Editing a nanobody against a Rhizobiaceae DUF982 protein

The surface covered by this nanobody combined a loop near the target's N-terminus with helices carrying leucines, a tyrosine and several polar or charged side chains. The target was a DUF982 domain-containing protein from Rhizobiaceae, possibly just one domain of it.

Target sequence: MSTLVIESDFTVAWKVPVQVRVGRGFVESVRGPEEGLQYLSYRWPVTSGTCYDEARLKCLRALQKRFPCEAARDAFILAAQEARMLAS

Starting nanobody: QVQLVESGGALVQPGGSLRLSCAASGFTYPPNSVRWYRQAPGKEREWVAGMLILFGVTSYEDSVKGRFTISRDDARNTVYLQMNSLKPEDTAVYYCNVLSGQYYWGQGTQVTVSS

In silico complex, binder last:
């Protein structure tokens, strides 16, 4: 993760993408907290729950540089597990 | 068919104002974020401003804070960049960029600040 500010403050990536499956679809790679928020907002089966709420907040904070990016990944994984979307 | 169309670029005198538009269409899911970048001749493309749409959170590069404002028209799926107190160093091609399943770029709109 680079700290050089030439790109967007919102452009951060996880070292290892998280693999998820939406419904009966193919496995998809989620490459960082911004993409994570897209899934949580528009592609999640149930937009509630403790892990869901934590992932949404922590991914948002990571994009604002107010929370560690890799810790937001951990929260996203837990939300994916809660929603039975984690593929690996 | 996904499209991003920038408009509003023009020649303007120092101290002037412009409003750029980024109109988005054809997306399966609403854009989660929108960004403005700019690229001056001989320089790398640089981030200028961004918005996390669902949260209404905005962020600005230091040199434009207080002069540029990003806003959104929910009904028209359009994002604006209001640029005030323009300086010659703001001269660049301005691009919008959105995330909706993947990153999309517009074609750019030229802003020239010169006497």
């Amino acid at each position: 993760m680079s700290t050089l500010v030439i790109e967007s403050d919102f452009t951060v990536a996880w070292k290892v993408p998280v693999q998820v499956r939406v419904g009966r679809g193919f496995v998809e790679s989620v490459r960082g907290p911004e993409e994570g928020l897209q899934y949580l907002s528009y592609r999640w089966p149930v937009t509630s729950g403790t892990c869901y709420d934590e992932a949404r907040l922590k991914c948002l904070r990571a994009l604002q540089k107010r929370f560690p990016c890799e810790a937001a990944r951990d929260a996203f994984i837990l939300a994916a597990q809660e929603a039975r979307m984690l593929a690996s | 068919q996904v499209q991003l169309v920038e408009s509003g670029g023009a020649l303007v005198q120092p101290g002037g104002s412009l409003r750029l538009s980024c109109a988005a269409s054809g997306f399966t899911y609403p854009p989660n974020s929108v960004r403005w970048y700019r690229q001056a001749p001989g320089k790398e493309r640089e981030w200028v401003a961004g918005m996390l749409i669902l949260f209404g959170v905005t962020s600005y590069e230091d040199s434009v804070k207080g002069r540029f404002t990003i806003s959104r028209d929910d009904a028209r799926n359009t994002v604006y960049l209001q640029m005030n107190s323009l300086k010659p160093e703001d001269t660049a091609v301005y691009y919008c960029n959105v995330l909706s399943g993947q990153y999309y770029w517009g074609q750019g709109t030229q802003v020239t600040v010169s006497s």

All structures and binding changes here were computed, and none was checked by measurement. Numbering runs sequentially along each chain, without an antibody scheme. Edited positions always belong to the nanobody, and "the parent sequence" means the best design at that point.

1. The first edit was Y to L at position 103, in CDR3, where the tyrosine only grazed target E34. The mutant ranked lower and was dropped. It had no reliable binding pose, which so faint a contact could hardly explain; the ring may have helped support the loop.

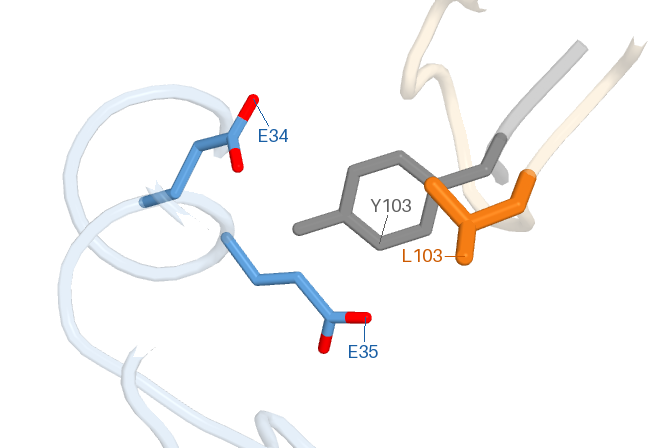
Y to L at position 103 near target E34 and E35, with the old side chain gray, the new one orange and target residues blue. Throughout, dashed lines are the polar contacts of just the one model drawn; the text follows the consensus of the predictions, so the two can differ.

2. This mutant combined Y to H at position 29 (CDR1) with L to G at position 52 (CDR2). The tyrosine had rested against target Y42 and R43, the leucine against target F10 and L63. It scored far below the parent sequence and could not be placed with confidence. Glycine removed a hydrophobic side chain and histidine offered a smaller, more polar ring, so either could have been responsible.

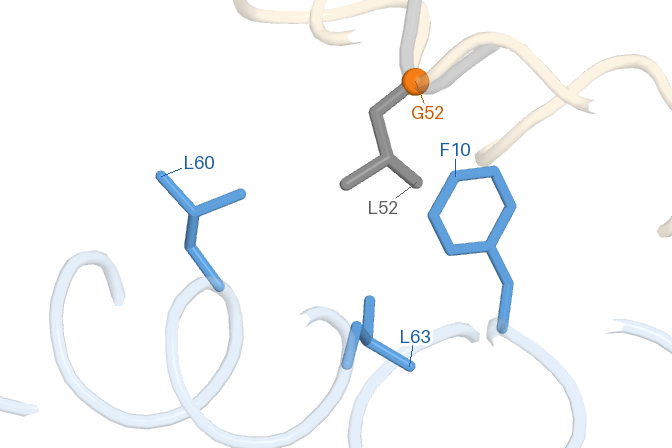
L to G at position 52, overlaid on the parent pose, with target F10, L60 and L63.

3. Next came S to W at position 59 (CDR2) and L to F at position 99 (CDR3). The serine had hydrogen-bonded to target D9, and the leucine had lain against target E34 and E35. The pair was predicted to bind better and became the parent sequence. W59 covered target F10, L63 and Q64, while F99 met target E35 and Q38. The broader rings probably buried enough surface to offset lost contacts, including nanobody R35's hydrogen bond to the target F10 backbone. Neither edit could be credited alone.

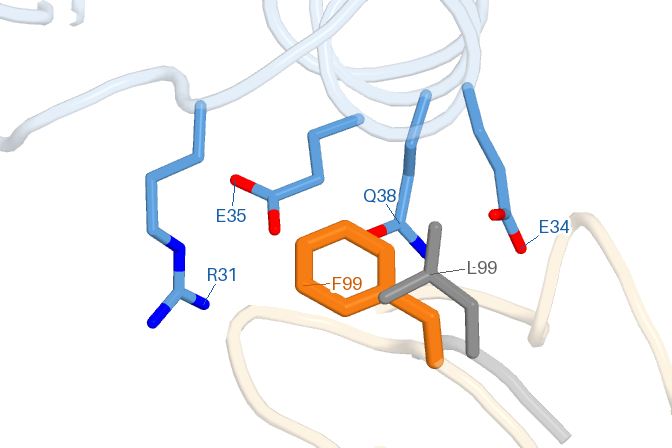
L to F at position 99 with target R31, E34, E35 and Q38.

4. Y to F at position 29 was paired with S to H at position 100 (CDR3). Y29 had contacted target Y42 and R43, and S100 had hydrogen-bonded to target Q38. The mutant ranked far worse, with no dependable pose. Each edit removed a hydroxyl and histidine added bulk, but their effects could not be separated.

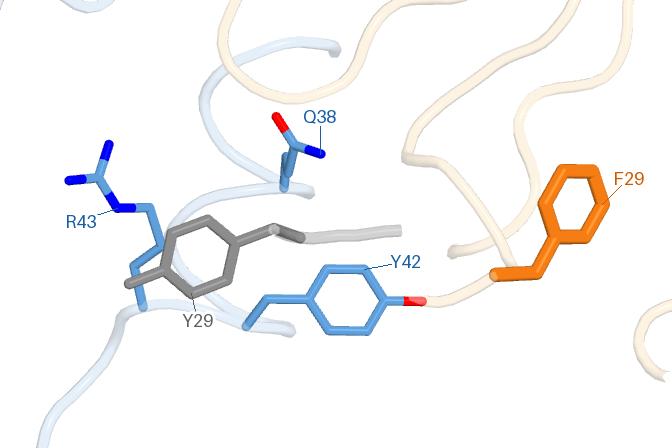
Y to F at position 29, overlaid on the parent pose, with target Q38, Y42 and R43.

5. N to Y at position 32 replaced a CDR1 asparagine that hydrogen-bonded to the backbone of target E34 and touched target Q38. This edit was predicted to be damaging and was not kept. Y32 reached target L37, Q38 and Y42, but nanobody P30 lost its backbone hydrogen bond to target Q38, and nanobody W59 left target Q64. The contacts gave no clear cause; perhaps the tyrosine's polar tip fitted poorly.

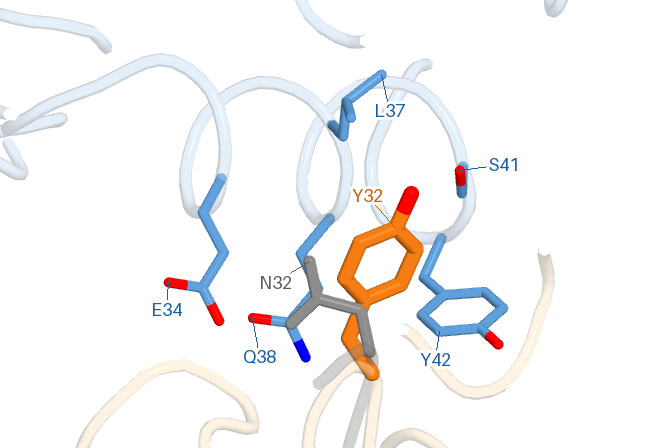
N to Y at position 32 with target E34, L37, Q38, S41 and Y42.

6. Here Y to F at position 29 came with W to S at position 59, altering the residues that lay on target Y42 and R43 and on target F10, L63 and Q64, respectively. Predicted binding was much worse, and no convincing pose emerged. Serine gave up the tryptophan's broad contact, but the starting design had docked with S59, which cast suspicion on the edit at 29 too.

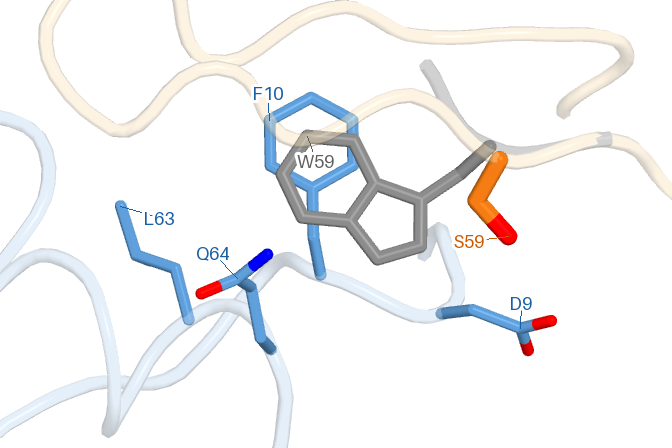
W to S at position 59, overlaid on the parent pose, with target D9, F10, L63 and Q64.

7. The edits were Y to W at position 29, beside target Y42 and R43, and L to V at position 52, then touching target L37 and L63. The mutant ranked far lower and its placement was uncertain. Tryptophan may have been too bulky, or valine too short to reach the target's leucines.

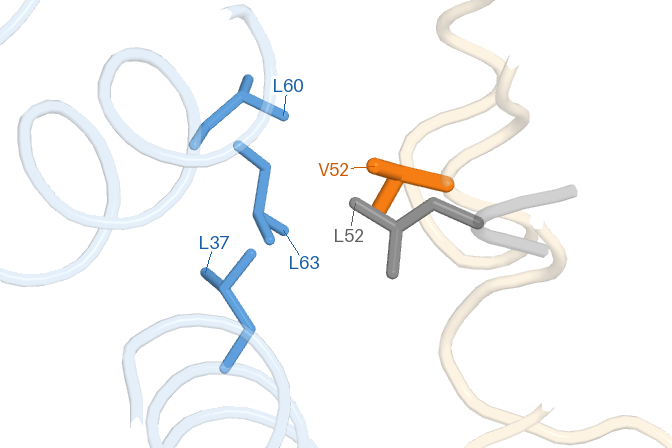
L to V at position 52 with target L37, L60 and L63.

8. S to F at position 33 (CDR1) accompanied F to Y at position 99. The serine had hydrogen-bonded to target E34, and F99 had touched target E35 and Q38. This mutant scored below the parent sequence. Y99 kept the same partners, while F33 met target F10 and E34 without the hydrogen bond. The pose shifted: nanobody Y29 gained a hydrogen bond to target R43, but nanobody R35 lost one to target T11. Crowding at 33 was a plausible, unproven cause.

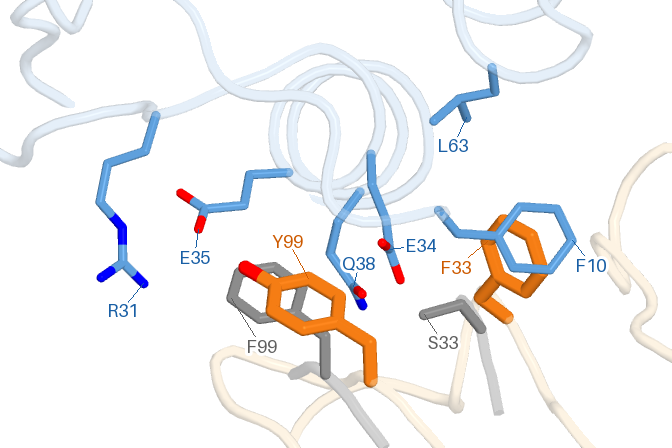
F to Y at position 99 and S to F at position 33 with target F10, E34, E35 and Q38.

9. P to S at position 30 (CDR1) was combined with Y to F at position 103. The proline had leaned on target Y42 and made a backbone hydrogen bond to target Q38; the tyrosine had skimmed target R31, E34 and E35. The result ranked far worse. S30 kept the hydrogen bond but lost target Y42, and F103 remained peripheral. Losing proline's packing and rigidity may have mattered, though that edit was not isolated.

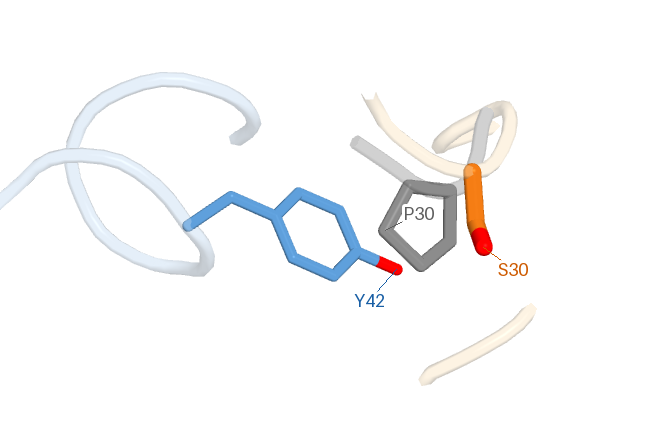
P to S at position 30 with target Y42.

10. N to F at position 32 replaced the asparagine that bonded to the target E34 backbone and touched target Q38. It was predicted to be advantageous, giving a new parent sequence. F32 nestled against target E34, L37, Q38 and Y42, and nanobody F99 gained contact with target E34. Nanobody P30 lost its hydrogen bond just as in mutant 5, so that loss alone could not explain the tyrosine's result. This partly hydrophobic patch apparently suited a ring without a hydroxyl.

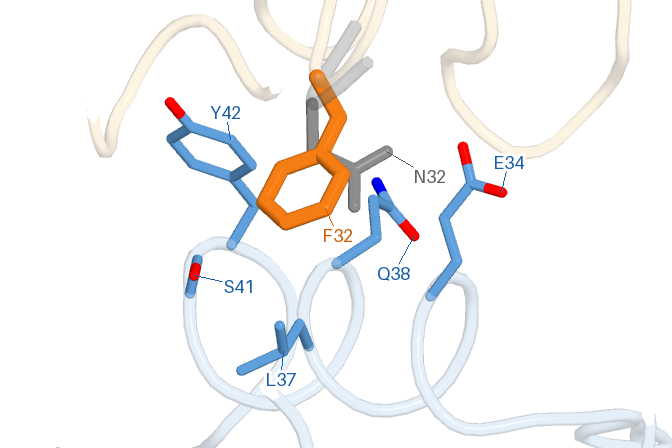
N to F at position 32 with target E34, L37, Q38, S41 and Y42.

11. Y to L at position 29 went with F to H at position 55 (CDR2). Y29 had packed against target Y42 and R43, also hydrogen-bonding to the arginine, while F55 had covered target L37, R56 and L60. The mutant was predicted to bind far worse. Both replacements made only glancing contacts. Leucine could not supply the hydrogen bond, and polar histidine probably suited the leucine-lined patch poorly.

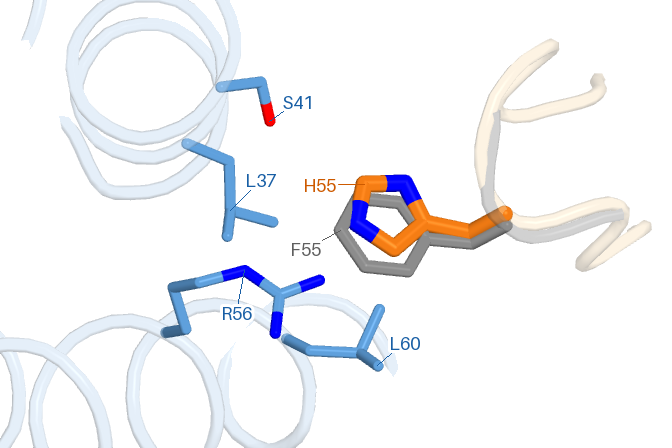
F to H at position 55 with target L37, S41, R56 and L60.

12. This mutant carried L to P at position 54 (CDR2) and Y to F at position 103. The leucine had brushed target S41 and Y42, and the tyrosine now hydrogen-bonded to target E34. It ranked higher and took over as the parent sequence. P54 only grazed target Y42, and F103 only grazed target E34, so contacts did not explain the gain. Proline may have stiffened CDR2 helpfully, but neither edit was tested alone.

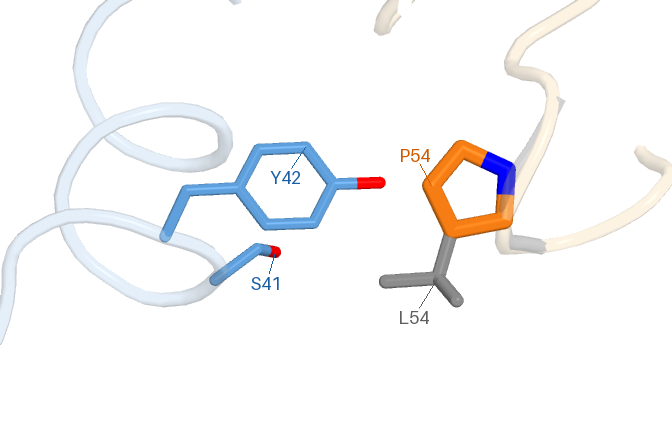
L to P at position 54 with target S41 and Y42.

13. P to K at position 30 replaced the proline resting on target Y42. It was predicted to be tolerated, with about the same rank, and the parent sequence stayed. K30 still lay against target Y42, and nanobody P31 gained a backbone hydrogen bond to it. Lysine's long carbon chain probably supplied packing that serine could not, suggesting that proline itself was dispensable.

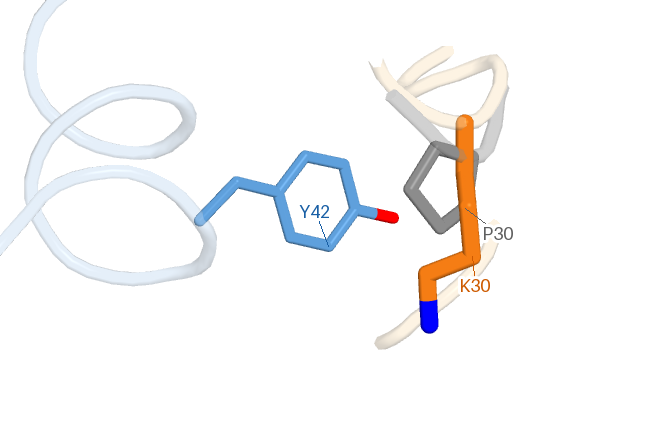
P to K at position 30 with target Y42.

14. S to T at position 33 altered the residue hydrogen-bonded to target E34. The mutant ranked about level and was not adopted. T33 preserved the bond and packed against target F10 and E34, while nanobody F32 lost contact with target E34. The extra methyl seemed to trade one contact for another.

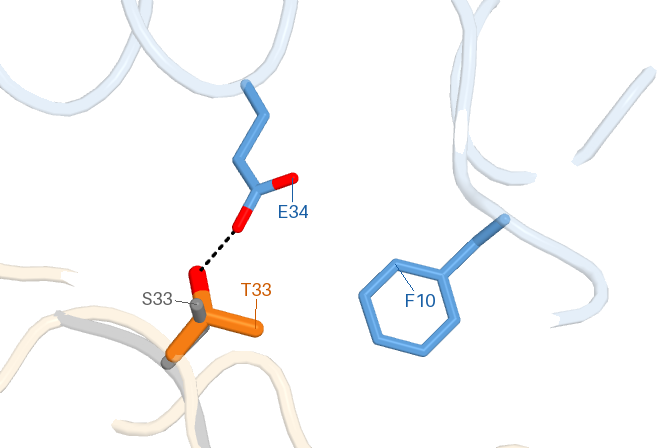
S to T at position 33 with target F10 and E34.

15. V to S at position 34 (CDR1) was paired with W to Y at position 59. The valine had scarcely reached target F10, whereas the tryptophan had spanned target D9, F10, L63 and Q64. The mutant scored far below the parent sequence. S34 made no lasting contact, and Y59 kept only target F10 and Q64. Nanobody framework residue W47 lost its backbone hydrogen bond with target I6 and its packing on target E7 and S8. The smaller ring, or weaker internal support from serine, may have loosened the hold on that loop.

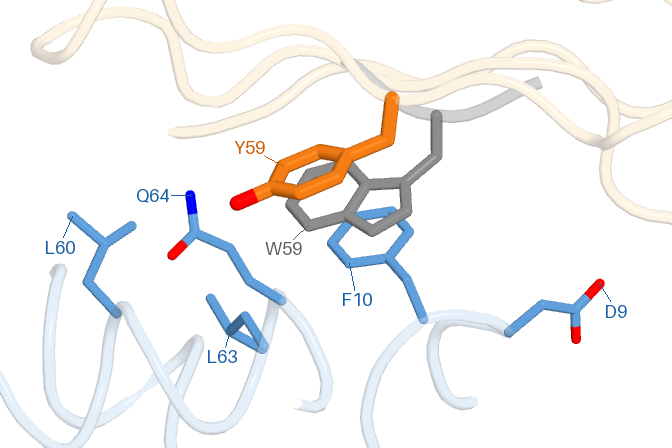
W to Y at position 59 with target D9, F10, L60, L63 and Q64.

16. Y to M at position 29 came with F to W at position 32. Y29 had lain on target Y42 and R43, and F32 on target E34, L37, Q38 and Y42. The mutant ranked far lower and lacked a trustworthy pose. Methionine removed a ring and tryptophan may have overfilled its site, but the blame could not be divided.

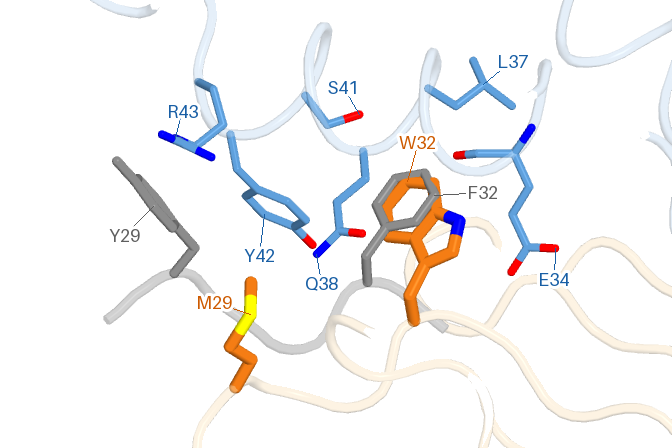
F to W at position 32 and Y to M at position 29 with target L37, Q38, Y42 and R43.

The best design was mutant 12, which ranked far above the start and had a confidently predicted interface. It carried N to F at position 32, L to P at position 54, S to W at position 59, L to F at position 99 and Y to F at position 103.

Final nanobody: QVQLVESGGALVQPGGSLRLSCAASGFTYPPFSVRWYRQAPGKEREWVAGMLIPFGVTWYEDSVKGRFTISRDDARNTVYLQMNSLKPEDTAVYYCNVFSGQFYWGQGTQVTVSS

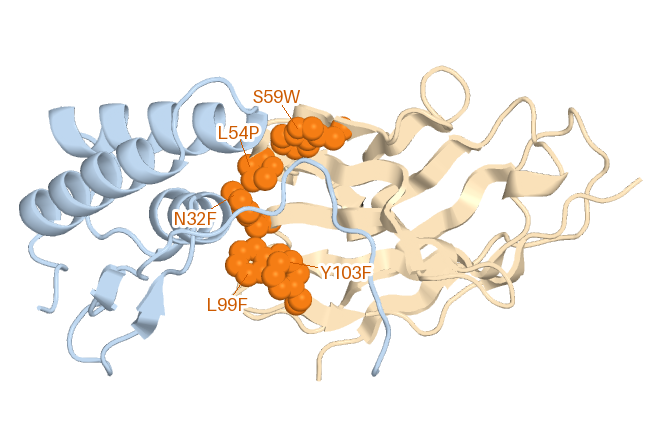
The final complex, with the target pale blue, the nanobody pale orange and side chains that differ from the start as orange spheres.

For this target, the predictions favored aromatic and hydrophobic packing around a few polar contacts. Nanobody F32 against target L37, Q38 and Y42 was the only gain traced to a single edit. Nanobody W59, over target F10 and L63, and F99, beside target E34, E35 and Q38, helped as a pair, as did the peripheral P54 and F103. Nanobody L52 and F55 covered the target's leucines, and Y29 lay on target Y42 and R43. Every mutant that replaced Y29 ranked far lower, though each had a second edit.

On the polar side, the predictions favored a small hydroxyl-bearing residue, S or T, at position 33 to bond with target E34. Nanobody R35 formed a salt bridge with that glutamate and W47 held the target's N-terminal loop, but neither was varied. Position 30 accepted P or K, both able to pack on target Y42. The clearest things to avoid were Y at 32 and L at 103. Paired edits also argued, less firmly, against bulk at 33, W at 32, S at 30 or 34, H at 100, and smaller or more polar side chains at 52, 55 and 59.